The starting design was an antibody Fv modelled against an HTH LysR-type domain-containing protein from Flavonifractor, sitting mainly over one helix and the loop leading into it. Every structure and binding effect here was computed, and none was measured. Residues are numbered sequentially along each chain.

Target sequence: MKESCRVYFLNEKGTRFFGPGPAELLDRVSACGSLVRAAGEMHLSYSKALRMVRTAEQEFGFALLHSASGGVSGGSSALTPQAHEVLRRFRACEQAAKDASRDAFSQHFPDAPAE

Starting Fv: VH: QVQLQESGPGLVKPSQTLSLTCSFSGFSLSSSDVFVGWIRQPSGKGLEWLAHIYYDDRKFYNPSLKSRLTISKDTSKNQVSLKITSVTAADTAVYFCARFGILPNDKGDWGQGTLVTVSS VL: DIQMTQSTSSLSASVGDRVTITCRASQDIENELSWYQQKPGKAVKLLIYYADTLQSGVPSRFSGSGSGTDYTLTISSLQQEDFATYFCLQAYNDTYTFGQGTKLEIK

On the heavy chain, Tyr54, Asp56, Arg58 and Phe60 of CDR-H2 surrounded target Tyr46, while Ile102 and Leu103 of CDR-H3 lay along the helix from target Leu50 to Thr55. Heavy-chain Ser32 and Asp33 held target Arg54. Light-chain Glu32 and Tyr50 held target Arg51, and light-chain Asp94 hydrogen-bonded to the backbone of target Tyr46 and Ser47. Each variant was built on the best design so far, the incumbent, and compared with it.

With heavy-chain Tyr55Asn/Phe60Ile, predicted affinity fell sharply. Tyr55 had rested against target Ser67 and hydrogen-bonded to it, and Phe60 had leaned on target Tyr46. The variant could not be placed reliably, so its contacts are unknown. Both swaps traded a ring for something smaller, and either could have left a gap.

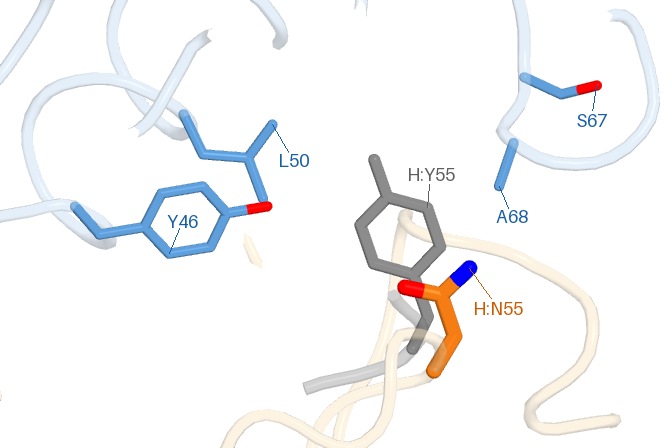
Heavy-chain Tyr55Asn, with the old side chain in gray, the new one in orange, and target Tyr46, Leu50, Ser67 and Ala68 in blue. Throughout, dashed lines are the polar contacts of just the one model drawn; the discussion ignores those that don't recur across predictions.

Following heavy-chain Phe60Tyr and light-chain Asp94Gln, the Fv was predicted to bind far less tightly. Both original residues had contacted target Tyr46, and no dependable pose emerged without them. Tyrosine keeps the ring but adds a hydroxyl to accommodate, while glutamine is longer than aspartate and lacks the charge that suits backbone NH groups. The two effects could not be separated.

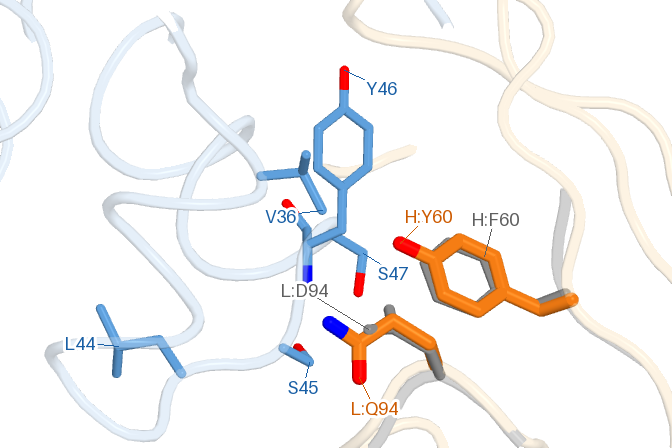
Light-chain Asp94Gln and heavy-chain Phe60Tyr laid onto the earlier pose, with target Val36 and Leu44 through Ser47.

For light-chain Glu32Ser/Asp94Glu, the computed outcome was strongly negative, and the pose was again uncertain. Serine could not replace the salt bridge from Glu32 to target Arg51. Glutamate kept the charge at 94, but its extra methylene may have overshot the target backbone.

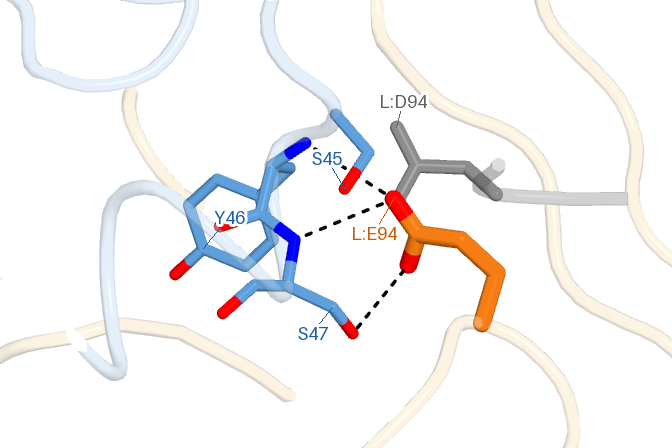
Light-chain Asp94Glu beside target Ser45, Tyr46 and Ser47.

When the heavy chain carried Phe60Ile/Leu103Gly, expected affinity dropped steeply. Leu103 had covered target Arg54 and Thr55, and glycine has no side chain to do that with. Together with losing the ring against target Tyr46, this probably stripped nonpolar contact from both ends of the helix, though there was no trustworthy pose to check.

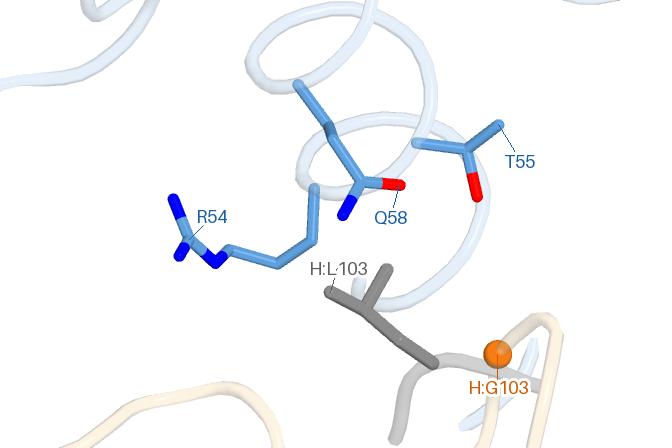
Heavy-chain Leu103Gly laid onto the earlier pose, with target Arg54, Thr55 and Gln58.

After heavy-chain Tyr54Lys and light-chain Tyr96His, modelled binding was much weaker. Tyr54 had nestled against target Tyr46 and Leu50, whereas Tyr96 had only grazed target Ser47. The variant found no convincing placement. I would suspect the lysine, a flexible cation offered to a largely nonpolar patch on an already basic helix, but it was not tested alone.

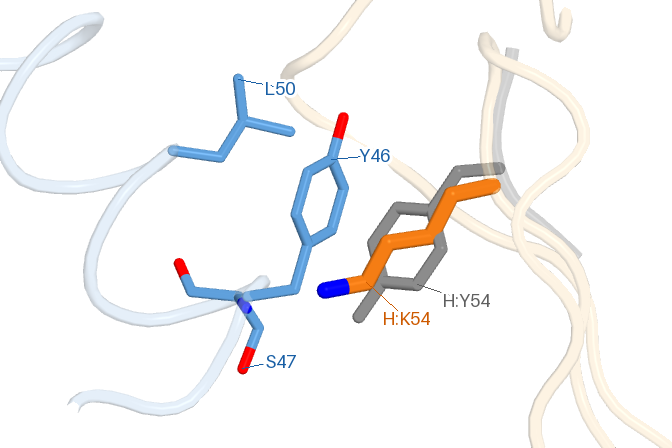
Heavy-chain Tyr54Lys laid onto the earlier pose, with target Tyr46, Ser47 and Leu50.

For heavy-chain Asn105Gly and light-chain Asn93Ser, the computed outcome was positive, and this variant became the incumbent. The contacts do not explain why: position 105 had no lasting contact before or after, and position 93 only brushed target Ser45 either way. Glycine may have let CDR-H3 settle more comfortably.

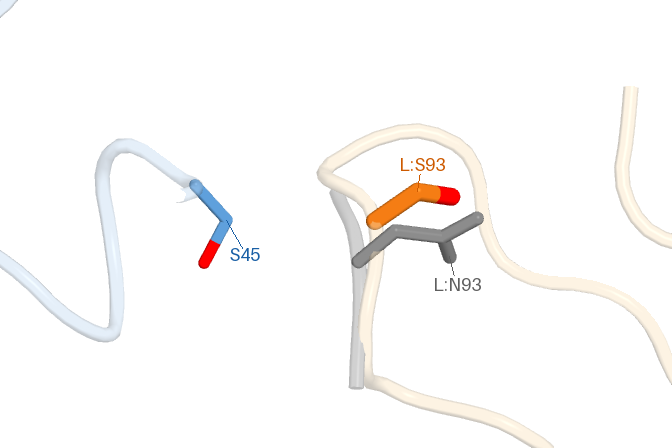
Light-chain Asn93Ser next to target Ser45.

With heavy-chain Arg58Ile/Ile102Val added, predicted affinity rose, and both swaps were carried forward. Ile58 kept the arginine's contacts with target Val36 and Tyr46 and also reached target Gly74. A branched hydrocarbon plausibly suits that nonpolar corner better than a charged side chain. Val102 stayed against target Leu50 and Arg51 but gave up a contact with target Ser47 that Ile102 had made in the incumbent. The gain belongs to the pair.

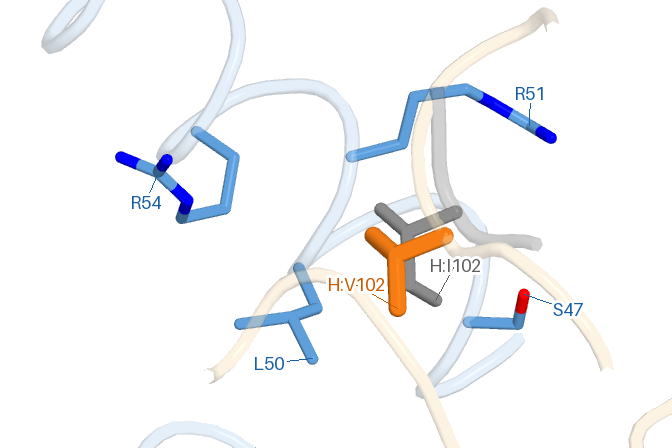
Heavy-chain Ile102Val with target Ser47, Leu50, Arg51 and Arg54.

Following heavy-chain Ser32Leu/Asp57Gln/Ile58Phe, the Fv was expected to bind much less tightly. Leu32 exchanged the serine's hydrogen bond to target Arg54 for contact with target Leu50. Gln57 skimmed more of the target's glycine-rich loop than Asp57 had, without gripping it. Phe58 kept target Val36 but lost Tyr46 and Gly74, which suggests the ring fitted that corner less well than isoleucine.

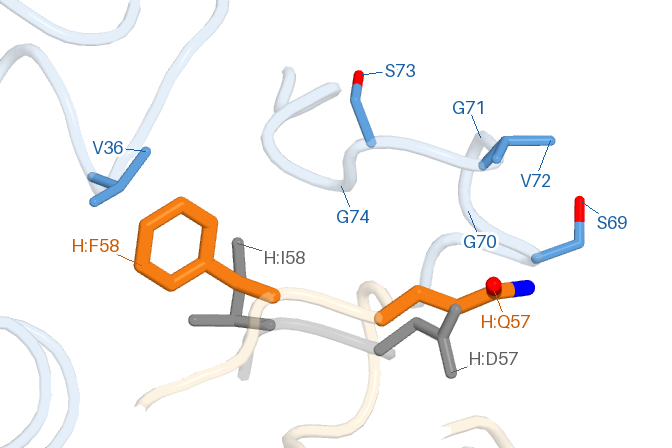
Heavy-chain Ile58Phe and Asp57Gln, with target Val36 and the loop from Ser69 to Gly74.

For heavy-chain Ser31Asp and light-chain Ala91Val, the computed outcome was negative. Neither original residue had a persistent contact. Asp31 made none either, and Val91 came only marginally within reach of target Ser47, so the contacts leave this loss unexplained.

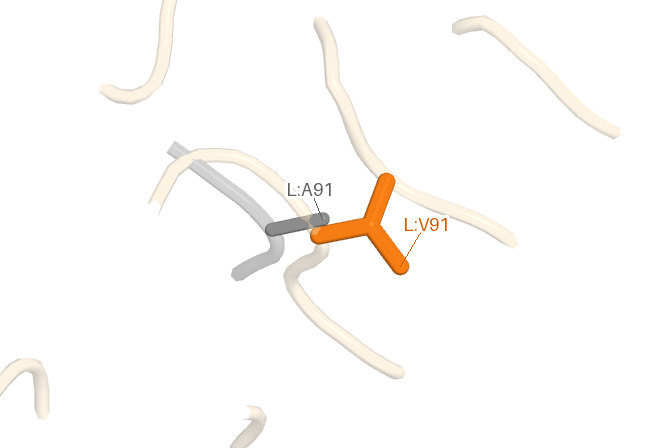
Light-chain Ala91Val, with no target residue near enough to be drawn.

When the heavy chain carried Tyr54Asp/Pro104Glu, predicted affinity fell a long way. Asp54 still met target Tyr46 and hydrogen-bonded to it, but lost Leu50. Glu104 gave up the proline's contact with target Arg51 and formed no salt bridge in return. Nearby, heavy-chain Ser32 and Asp56 lost their hydrogen bonds to target Arg54 and Tyr46, and new contacts from heavy-chain Asp33, Phe35 and Tyr55 apparently did not compensate. Adding acids near a basic helix was evidently not enough, perhaps because they displaced useful nonpolar surface.

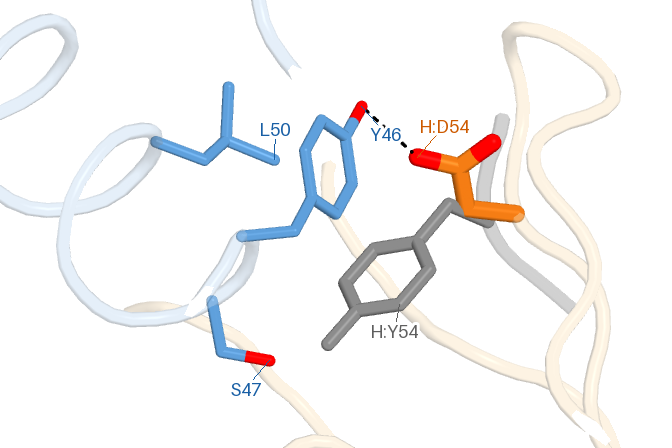
Heavy-chain Tyr54Asp with target Tyr46, Ser47 and Leu50.

After heavy-chain Tyr54Phe and light-chain Ala91Val/Thr95Pro, modelled binding was tighter, and this became the incumbent. Phe54 kept target Tyr46 and Leu50 and added Ser47, consistent with a site that favors a ring and has no need of the hydroxyl. Val91 now hydrogen-bonded through its backbone to target Ser45. Pro95 stayed off the target, like the threonine, but may have shaped CDR-L3.

The surroundings shifted as well. Light-chain Glu32 gained a salt bridge to target Lys48, and heavy-chain Phe35 met target Ser47. Heavy-chain Tyr55 left target Leu50, while light-chain Asp94 lost its side-on contact with target Tyr46 and its bond to the Ser47 backbone. Since Ala91Val had also appeared in a losing variant, its value may depend on the accompanying swaps.

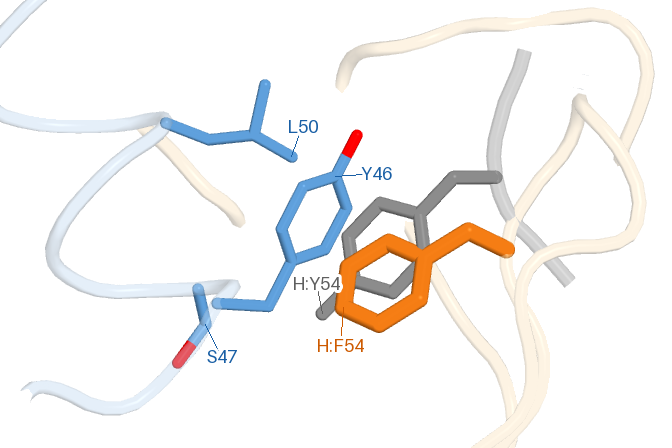
Heavy-chain Tyr54Phe with target Tyr46, Ser47 and Leu50.

For heavy-chain Ser31Asp/Lys107Ala, the computed outcome was essentially flat, and the incumbent stayed. Neither position engaged the target before or after. Making the Fv more negative away from the contact surface seemed to buy nothing.

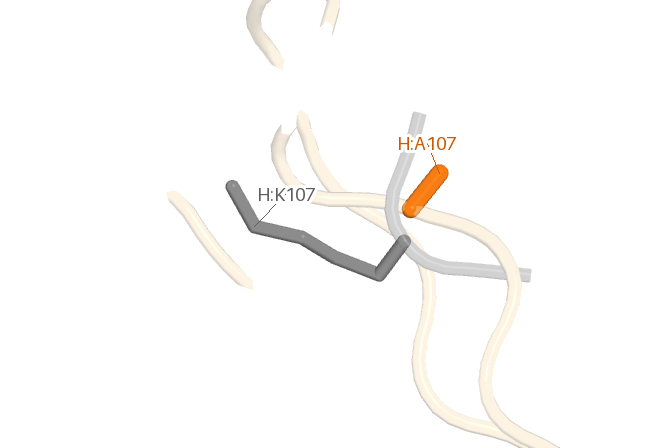
Heavy-chain Lys107Ala, with no target residue close enough to show.

With heavy-chain Phe35Thr/Asp56Gln/Phe60Met, expected affinity fell. Thr35 lost the ring's contact with target Ser47. Gln56 only grazed target Tyr46 and Gly74, where Asp56 had sat against Gly74, and Met60 kept only a faint hold on target Val36 and Tyr46. The loosening spread: heavy-chain Phe54 left target Leu50, heavy-chain Leu103 left target Arg54, and light-chain Asp94 lost its bond to the target Tyr46 backbone. The two rings may have been bracing the wider interface.

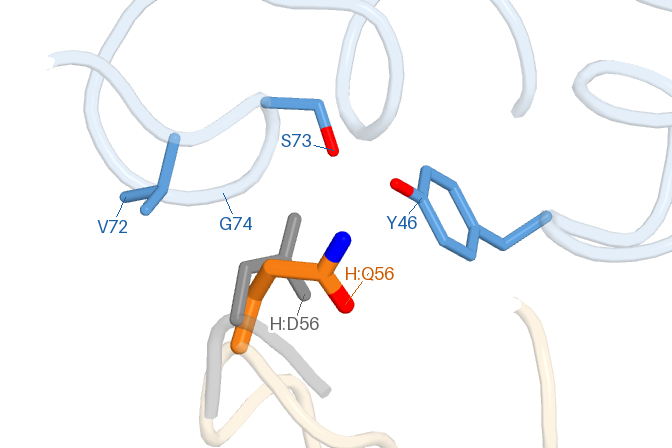
Heavy-chain Asp56Gln with target Tyr46, Val72, Ser73 and Gly74.

Following light-chain Val91Ile/Tyr92Asp, the Fv was predicted to bind less tightly. Both positions kept their backbone hydrogen bonds to target Ser45. Asp92 formed a salt bridge with target Lys48, but gave up the tyrosine's cover over that lysine and target Leu44. Meanwhile light-chain Glu32 lost its own bridge to Lys48, and heavy-chain Asp33 lost its bridge to target Arg54. The new acid seems to have merely taken over a partner, and added contacts from heavy-chain Ile58 and Pro104 did not make up the difference.

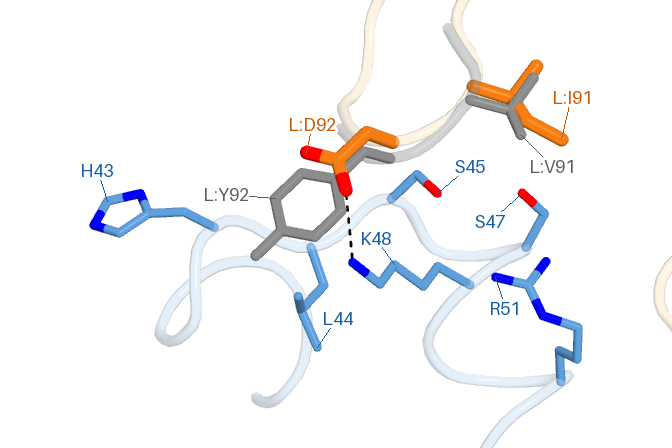
Light-chain Tyr92Asp and Val91Ile, with target residues including Leu44, Ser45, Lys48 and Arg51.

For light-chain Glu32Tyr/Tyr92His/Asp94Asn, the computed outcome was heavily negative, with no pose firm enough to read. The swaps removed the acid bridging target Lys48 and Arg51, shrank the ring over target Leu44, and neutralized the residue bonded to the target Tyr46 backbone. Any of these could have contributed.

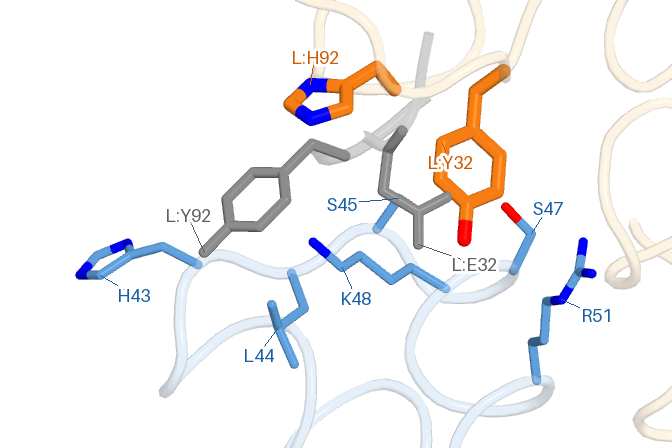
Light-chain Tyr92His and Glu32Tyr, with target His43, Leu44, Ser45, Ser47, Lys48 and Arg51.

When the heavy chain carried Ser32Lys/Val102Pro, predicted affinity dropped sharply and the placement became unreliable. Lysine put a positive charge where serine had hydrogen-bonded to target Arg54. Val102 had lain against target Leu50 and Arg51 and bonded to that arginine through its backbone, an arrangement that proline's constrained ring could have distorted.

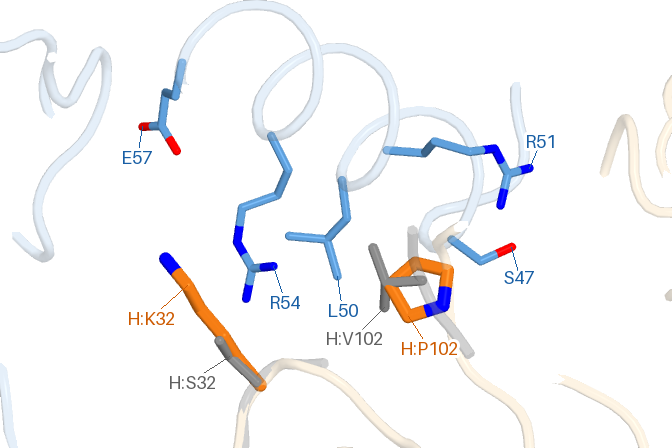
Heavy-chain Ser32Lys and Val102Pro laid onto the earlier pose, with target Ser47, Leu50, Arg51, Arg54 and Glu57.

The best design overall therefore carried heavy-chain Tyr54Phe/Arg58Ile/Ile102Val/Asn105Gly and light-chain Ala91Val/Asn93Ser/Thr95Pro. It was predicted to bind far better than the start, with a confidently modelled interface.

Final Fv: VH: QVQLQESGPGLVKPSQTLSLTCSFSGFSLSSSDVFVGWIRQPSGKGLEWLAHIFYDDIKFYNPSLKSRLTISKDTSKNQVSLKITSVTAADTAVYFCARFGVLPGDKGDWGQGTLVTVSS VL: DIQMTQSTSSLSASVGDRVTITCRASQDIENELSWYQQKPGKAVKLLIYYADTLQSGVPSRFSGSGSGTDYTLTISSLQQEDFATYFCLQVYSDPYTFGQGTKLEIK

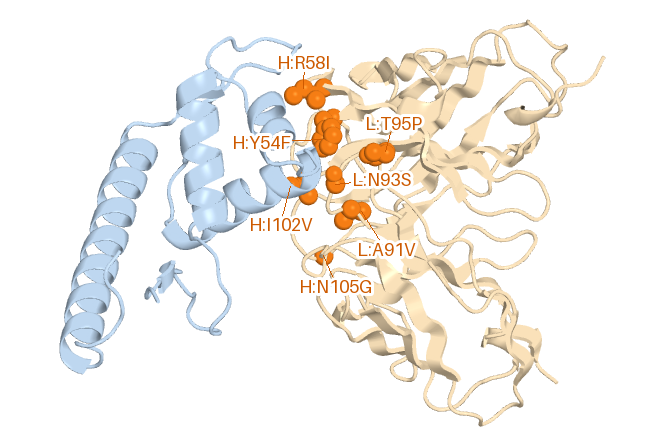
The whole final complex, with the target in pale blue, the Fv in pale orange, and side chains that differ from the start as orange spheres.

For this target, the predictions favor nonpolar cover over Val36, Tyr46, Ser47 and Leu50, supplied by phenylalanines at heavy-chain 35, 54 and 60 and compact, branched side chains at 58 and 102, with Leu103 continuing along to target Arg54. They favor well-placed polar partners for the basic residues: light-chain Glu30 and Glu32 for target Lys48, that same Glu32 for target Arg51, and heavy-chain Ser32 and Asp33 for target Arg54. Along target His43 to Ser47, they favor hydrogen bonds from light-chain 91 to 94 and Tyr96, with tyrosine at 92 and the short acid aspartate at 94.

The predictions argue against charge at heavy-chain 54, bulky or positive residues at heavy-chain 32, giving up Phe60 on the heavy chain or Glu32 and Asp94 on the light chain, and trading contacting rings for extra acids. Every swap was made alongside others, so these preferences are inferred from combinations.